Designing a minibinder against Arabidopsis thaliana Expansin-B6

Target sequence: QNETTDGAGWGTAGVTWYGEPLGAGSTGGACGFAVANPPLYGMVSAGGPSVFNNGIGCGTCFQILCNGHPACSRRPITVTITDECPGGPCASEPAHFDLSGKAMGALARPGQGDRLRSAGVLRVYYIRVECLYRRTNIAFRMDPGANPYYISFVVEYENGDGDLAYTEIQPAGGTFIPMQEMRSAVWKVNSGSPLTGPFNIRLTSAESHNVVVAYNVIPANWKPNETYRSVVNFK

Starting binder sequence: RKLTEAEKDEEIERLRKRYEEVQEEYVKKFEEIEDEEEFEEAIEEYSREMEEIWNELQGVRRQ

Backbone model:
């Protein structure tokens, strides 16, 4: 069979921006990520329906390049998809990015950020790229409501595809159990009996089908709302 | 024949380094090109190079 893998060619999209002019768009977004801090540093975007893809697009990375406005630098920027933009211009075109104010400014020539932010809907080139968070390991932030009968966490900072096909949890002495995706970067599992750590977490990336295991990343004495950083990332 | 895990890791690292080098090269190129036709050609060249490297990466990763 002579099928080729669909390569990531440049597409065209509309862009807008939201939140504060120099800000990260919001404090989080529909994907559940922390957006202002390393390694994202506010270089984030909400996606229109085709980009957010009911949460499946959470964590994906795109280069954006503007051409056609005098303030455009033609320097590509990289953004992580962290939020949903379901209406307005976002829903009315095949692809749309609603950038943080910081990311919108980064498309501009030095000192020209405000000119771009005033442009309304801007036409850009975009291309899906592998995420590269240098010297960053995958982190798991426990849901504030998590308990031994309900384990839930957001998975952050995946290199490569950026998005996940599967997440599985292995309690102490047990087997890997599939978790459910919550149309975001948050995964959960309910259990009729308490799940006991330390937990191993197995992750499978969405496009590449790479697998990594974060061994003992969530300790036996884990706490709700606590972040546990692994020592692995996708290669 | 299949690569060992060590050979696989080495090849992935080489290809990811190439991926980053192509990105860096074209970031500079996109800023410097003034001619629109030349710019469009660079957009297409970048896409082809990135796709080629990505396909090679998937070939190694799937072993």
């Amino acid at each position: 069979q002579n099928e080729t893998t669909d390569g990531a060619g440049w597409g065209t999209a509309g862009v807008t921006w939201y939140g504060e002019p120099l800000g990260a768009g919001s404090t989080g977004g529909a994907c559940g990520f922390a957006v202002a801090n390393p390694p994202l540093y506010g270089m984030v975007s909400a996606g229109g329906p085709s980009v957010f893809n009911n949460g499946i697009g959470c964590g994906t990375c795109f280069q954006i390049l503007c051409n056609g406005h005098p303030a455009c630098s033609r320097r590509p920027i990289t953004v992580t998809i962290t939020d949903e933009c379901p209406g307005g211009p976002c829903a009315s075109e095949p692809a749309h990015f609603d950038l943080s104010g910081k990311a919108m400014g980064a498309l501009a020539r030095p000192g020209q950020g405000d000119r771009l932010r005033s442009a309304g809907v801007l036409r850009v080139y975009y291309i899906r790229v592998e995420c590269l968070y240098r010297r960053t390991n995958i982190a798991f932030r426990m849901d504030p409501g998590a308990n031994p009968y309900y384990i839930s966490f957001v998975v952050e900072y995946e290199n490569g595809d950026g998005d996940l096909a599967y997440t599985e949890i292995q309690p102490a002495g047990g087997t890997f159990i599939p978790m459910q995706e919550m149309r975001s970067a948050v995964w959960k599992v309910n259990s009729g009996s308490p799940l006991t750590g330390p937990f191993n977490i197995r992750l499978t990336s969405a496009e590449s089908h790479n697998v990594v295991v974060a061994y003992n990343v969530i300790p036996a004495n884990w706490k709700p709302n606590e972040t546990y950083r692994s020592v692995v990332n996708f290669k | 024949r299949k690569l060992t895990e060590a050979e696989k890791d080495e090849e992935i690292e080489r290809l990811r380094k190439r991926y980053e080098e192509v990105q860096e090269e074209y970031v500079k190129k996109f800023e410097e090109i003034e001619d629109e036709e030349e710019f469009e050609e660079a957009i297409e060249e970048y896409s082809r190079e990135m796709e080629e490297i990505w396909n090679e990466l998937q070939g190694v990763r799937r072993q």

All structures and outcomes described here are computed predictions, and none has been checked by experiment.

1. Problem: How does Tyr46Phe, in the binder's second helix, compare with the starting design? Solution: The calculation strongly disfavors it, and it is dropped. Tyrosine lies against target Trp10 and hydrogen-bonds to target Gln63. Phenylalanine keeps the first contact and reaches target Ile127, but has no hydroxyl for the bond. Losing a polar group beside the glutamine may be the cost, although binder Glu40 and Ser47 also lose hydrogen bonds.

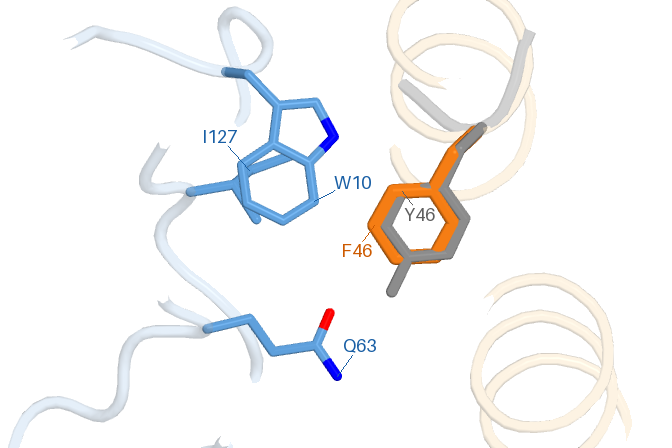
Tyr46Phe, with the old side chain gray, the new one orange, and target Trp10, Gln63 and Ile127 blue. Dashes in these pictures mark polar contacts in a single prediction; some don't hold up in repeat predictions, and the text doesn't count them.

2. Problem: What happens when Glu20Asp shortens an acidic side chain in the first helix? Solution: The prediction is about level, so Glu20 stays. Glutamate touches target Leu132 and forms a salt bridge with target Arg134, whereas aspartate, one carbon shorter, makes no lasting contact. This suggests that the bridge contributes little.

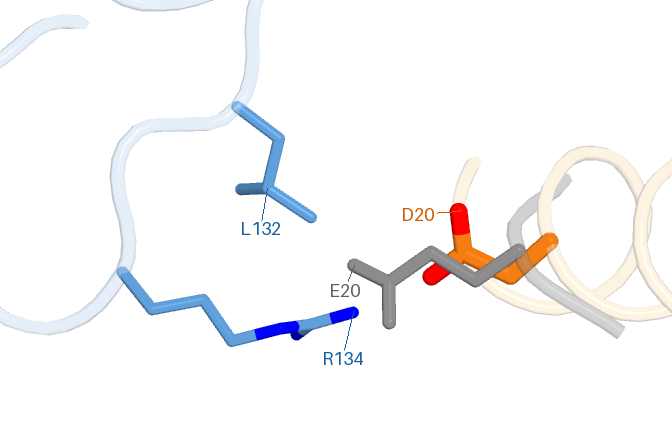
Glu20Asp beside target Leu132 and Arg134.

3. Problem: How does Tyr19Met, in the same helix, fare? Solution: It comes out roughly even and is not kept. Tyrosine rests on target Glu130 and hydrogen-bonds to its backbone, while methionine finds no regular partner. New contacts elsewhere, including a backbone hydrogen bond from binder Phe30 to target Arg74, may compensate.

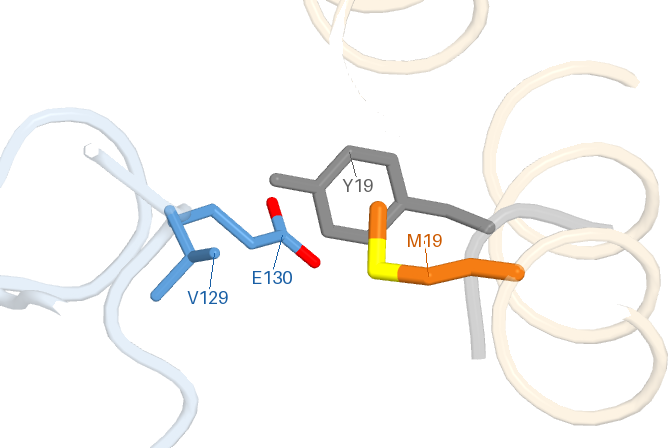
Tyr19Met near target Val129 and Glu130.

4. Problem: What does Gln58Asp do, late in the second helix? Solution: It falls far behind in the prediction and is discarded. Glutamine touches target Ser208 and hydrogen-bonds to it; aspartate keeps the touch but loses the bond. A shorter side chain that cannot donate a hydrogen bond probably suits this site poorly, and its negative charge may be unwelcome near target Glu130 and Glu207.

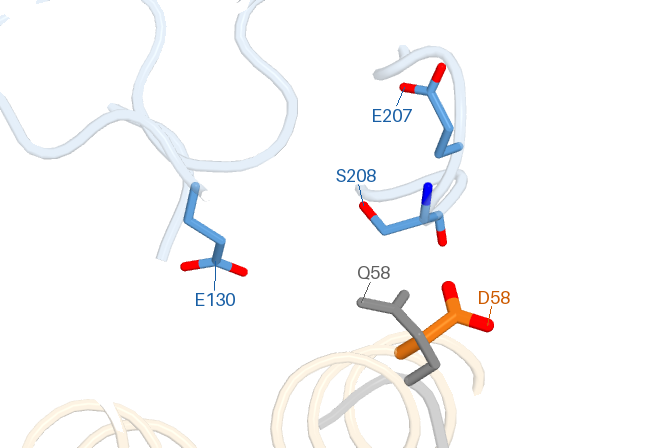
Gln58Asp with target Glu130, Glu207 and Ser208.

5. Problem: What follows from Val27Leu in the first helix? Solution: The calculation has no clear preference, and Val27 remains. Valine meets target Pro76, while the longer leucine meets neighboring target Arg75 instead, apparently an even trade of nonpolar contact.

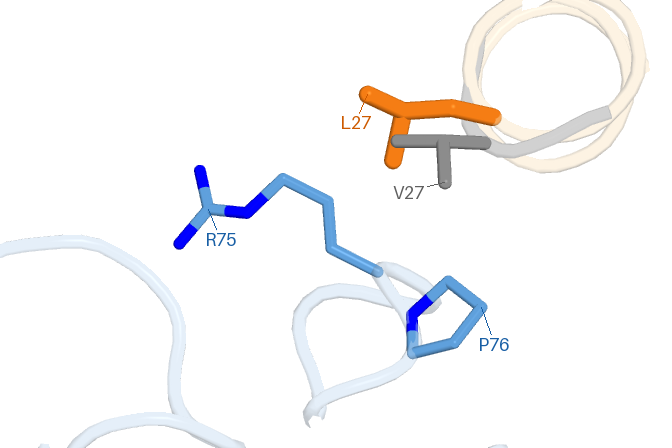
Val27Leu beside target Arg75 and Pro76.

6. Problem: How does Ile43Trp, in the second helix, compare? Solution: It comes out ahead in the prediction and becomes the best design so far. Isoleucine contacts target Trp10 and Tyr125, with a backbone hydrogen bond to the former. Tryptophan leaves target Trp10 and spreads over target Leu65, Tyr125, Tyr126 and Ile127, while binder Gln23 gains a hydrogen bond to target Gln63. It may fit this hydrophobic strand surface more comfortably than isoleucine, which branches close to the backbone.

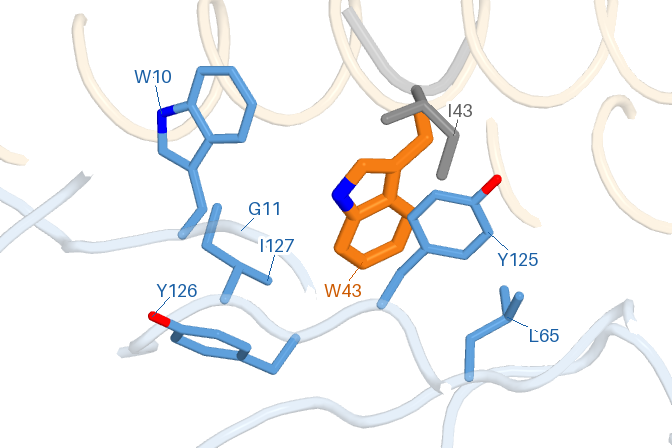
Ile43Trp among target Trp10, Leu65, Tyr125, Tyr126 and Ile127.

7. Problem: What happens when Trp43Leu changes that position again? Solution: The prediction is about level with the best design so far, which keeps Trp43. Leucine gives up target Leu65, Tyr126 and Ile127, retains target Tyr125, and restores the contact and backbone bond with target Trp10. A large ring therefore seems unnecessary. These are the same partners isoleucine has, so they do not explain why leucine matches tryptophan.

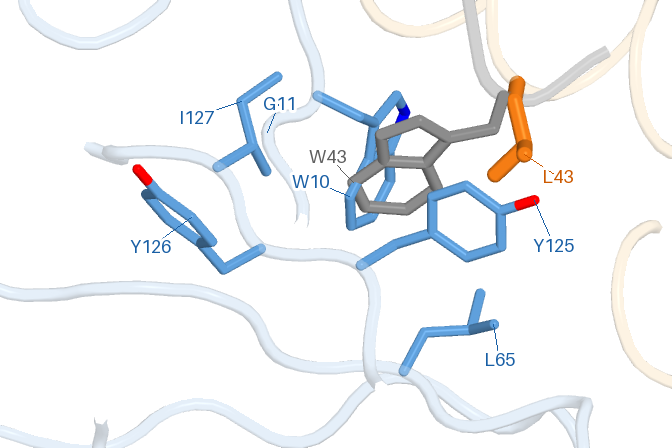
Trp43Leu among target Trp10, Leu65, Tyr125, Tyr126 and Ile127.

8. Problem: What is the effect of Trp54Lys in the second helix? Solution: The calculation neither favors nor disfavors it, and Trp54 stays. The ring covers target Ala8, Arg128, Val129, Glu130 and Glu207. Lysine instead forms a salt bridge with target Glu3 and a hydrogen bond to the backbone of target Arg128, so polar interactions may replace the lost surface contact.

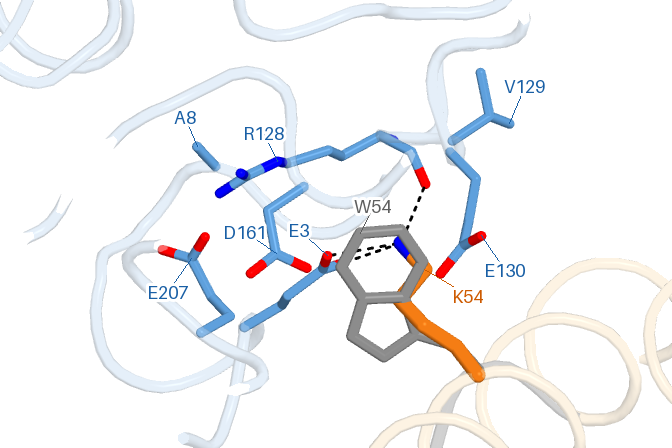
Trp54Lys with target Glu3, Ala8, Arg128, Val129, Glu130 and Glu207.

9. Problem: How do Gln23Phe and Glu31Gln in the first helix fare together with Trp43Leu? Solution: The set is slightly favored by the calculation, and all three mutations are carried forward. Binder position 23 exchanges its hydrogen bond to target Gln63 for ring contact with target Arg75 and Pro76. Binder position 31 loses its salt bridge to target Arg75 and its backbone bond to target Arg74, and bonds to the backbone of target Ser73. Binder Leu43 again meets target Trp10 and Tyr125. The binder also shifts on the target, and no single mutation can take the credit.

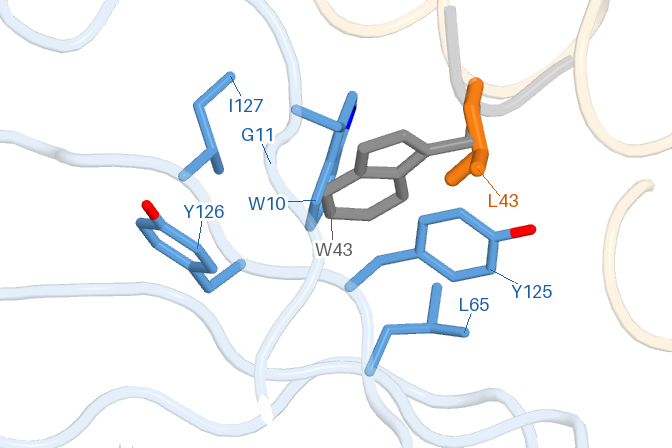
Trp43Leu with target Trp10, Leu65, Tyr125, Tyr126 and Ile127.

10. Problem: What do Leu43Met, Tyr46Trp and Arg61Gln do together in the second helix? Solution: They leave the prediction essentially unchanged and are not adopted. Methionine still touches target Trp10 and Tyr125, without the backbone bond. Tryptophan lies against target Gln63, Pro76 and Ile127, but lacks tyrosine's hydrogen bond. Glutamine loses arginine's salt bridge to target Glu130, keeps the bond to the backbone of target Lys235, and touches target Asn210. Gains and losses may cancel.

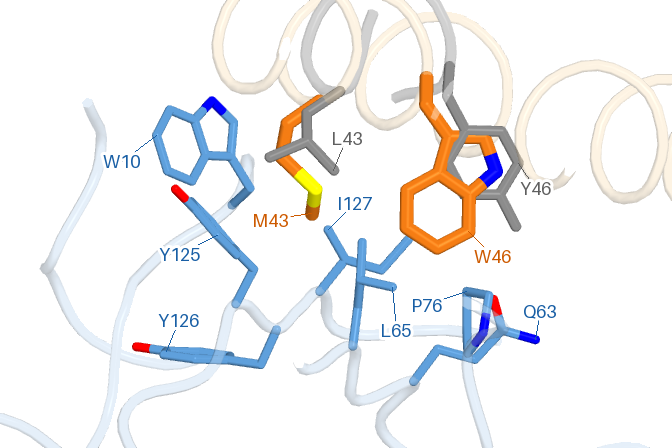
Leu43Met and Tyr46Trp with target Trp10, Gln63, Pro76, Tyr125 and Ile127.

11. Problem: How does Trp54Asp compare with the best design so far? Solution: The two come out about even, and tryptophan is retained. Here the ring touches target Glu130 and hydrogen-bonds to it, whereas aspartate puts a like charge beside it. The expected repulsion brings no clear penalty, perhaps because binder Gln58 gains a hydrogen bond to target Ser208 and binder Met50 reaches target Trp10.

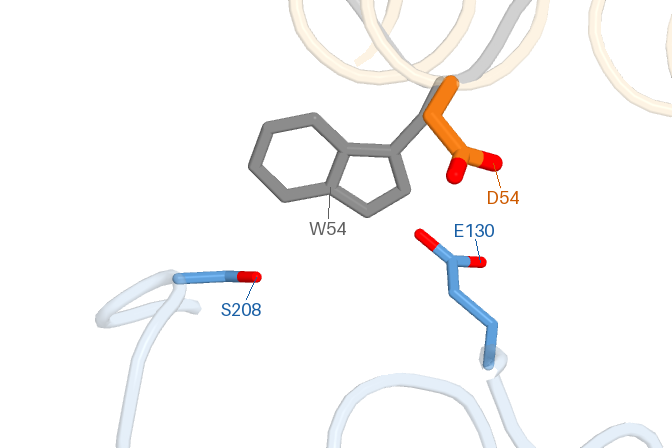
Trp54Asp near target Glu130 and Ser208.

12. Problem: What comes of combining Leu43Lys, Glu44Leu and Arg61Leu in the second helix? Solution: The calculation is indifferent, so none is kept. Lysine preserves leucine's contacts, reaches target Leu65 and forms a salt bridge with target Asp6; its long carbon chain plausibly stands in for a hydrophobic residue. Binder Leu44 touches target Asp6 and Ala8, where glutamate has no lasting partner. Binder Leu61 meets target Lys235 but gives up arginine's salt bridge and hydrogen bond, possibly offsetting these additions.

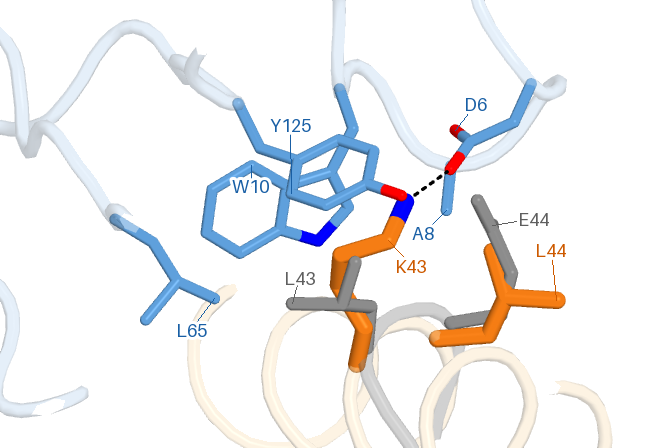
Leu43Lys and Glu44Leu with target Asp6, Ala8, Trp10, Leu65 and Tyr125.

13. Problem: What happens when Ser47Gly removes a side chain from the second helix? Solution: The prediction hardly moves, and serine stays. Serine only grazes target Gly9, Trp10 and Ile127, and glycine is similarly loose against these and target Ala8. There seems to be little contact to lose.

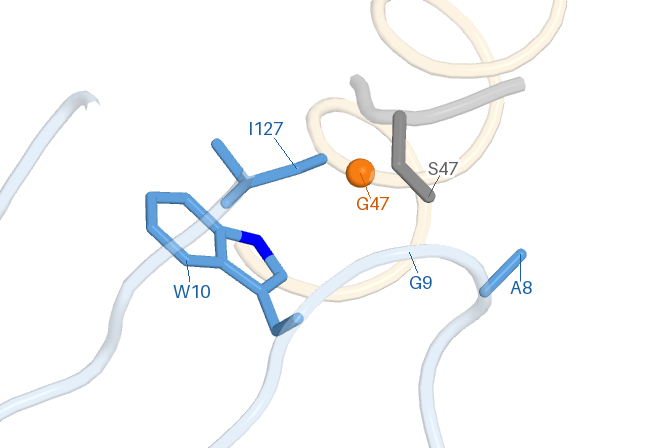
Ser47Gly near target Ala8, Gly9, Trp10 and Ile127.

14. Problem: How does Tyr46Phe fare when made on the best design so far? Solution: It comes out slightly behind in the prediction and is dropped. Phenylalanine stays against target Trp10 but loses both the contact and the hydrogen bond with target Gln63. As in step 1, engaging that glutamine appears useful, though the size of the penalty seems to depend on the surrounding design.

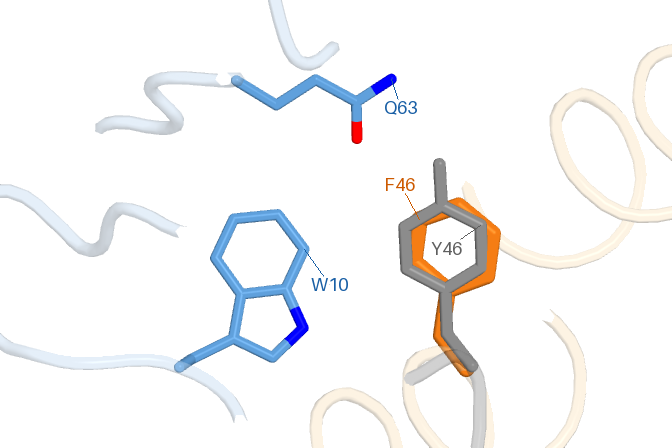
Tyr46Phe beside target Trp10 and Gln63.

15. Problem: What does Trp54Lys do with the mutations of step 9 in place? Solution: The calculation gives a near tie, leaving Trp54 in the design. Lysine touches target Glu130 as the ring does, but without the hydrogen bond, and forms no salt bridge despite its opposite charge. With steps 8 and 11, this suggests a tolerant position.

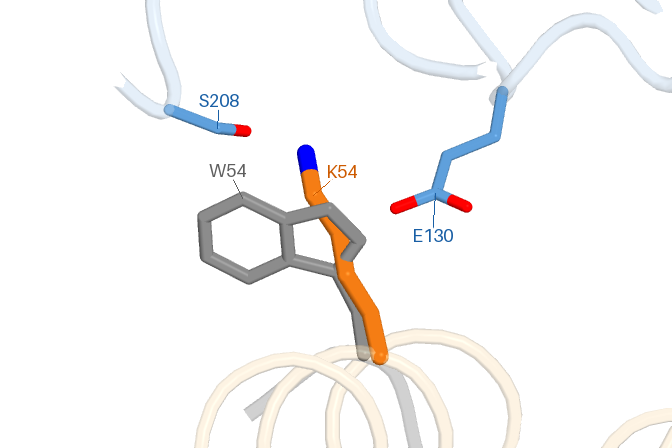
Trp54Lys near target Glu130 and Ser208.

16. Problem: What is the effect of Ser47Met in the second helix? Solution: The calculation slightly favors it, and it is kept. Where serine only brushes the surface, methionine settles against target Trp10, Tyr125 and Ile127. Its flexible, nonpolar chain probably fills space that serine and glycine leave empty. Binder Phe30 and Phe39 lose some hydrophobic contacts, which may limit the gain.

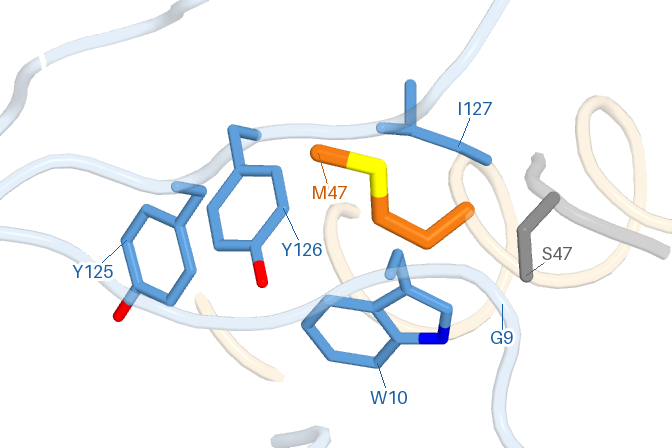
Ser47Met with target Gly9, Trp10, Tyr125, Tyr126 and Ile127.

The best design overall carries Gln23Phe, Glu31Gln, Ile43Leu and Ser47Met. It comes out far ahead of the starting design in the prediction, and its interface is modelled with confidence.

Final binder sequence: RKLTEAEKDEEIERLRKRYEEVFEEYVKKFQEIEDEEEFEEALEEYMREMEEIWNELQGVRRQ

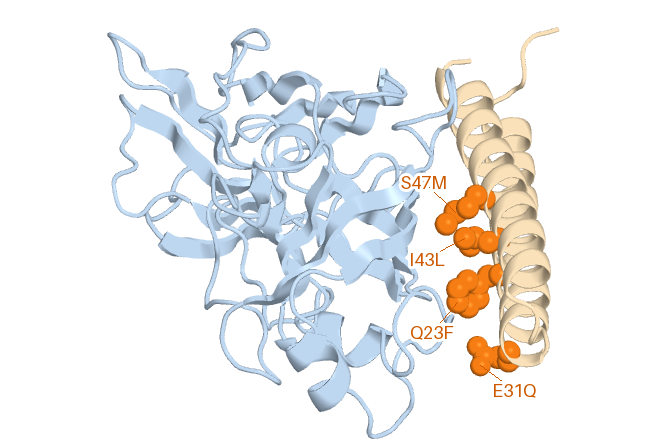
The final complex, with the target pale blue, the binder pale orange and the side chains that differ from the start as orange spheres.

The predictions favor a binder whose second helix covers the hydrophobic surface of target Trp10, Leu65, Tyr125 and Ile127. At binder position 43, tryptophan is preferred to isoleucine, and leucine does about as well as tryptophan. At position 47, methionine has a slight edge over a small side chain. Position 46 is well served by tyrosine bonding to target Gln63; tryptophan, which also reaches that residue, is tolerated in the one combination tried. Position 58 favors neutral, hydrogen-bonding glutamine over aspartate.

In the first helix, binder Phe23 and Gln31 face the target loop from Ser73 to Pro76 and are slightly favored as a set with Leu43. Binder Phe30, Glu36 and Phe39 gather around target Arg74, and binder Arg16 and Arg61 pair with target Glu130, but no step tests these alone. Binder positions 19, 20, 27 and 54 accept the replacements tried with little change. The mutations the predictions advise against are Tyr46Phe and Gln58Asp, each a small chemical change that removes a modelled hydrogen bond.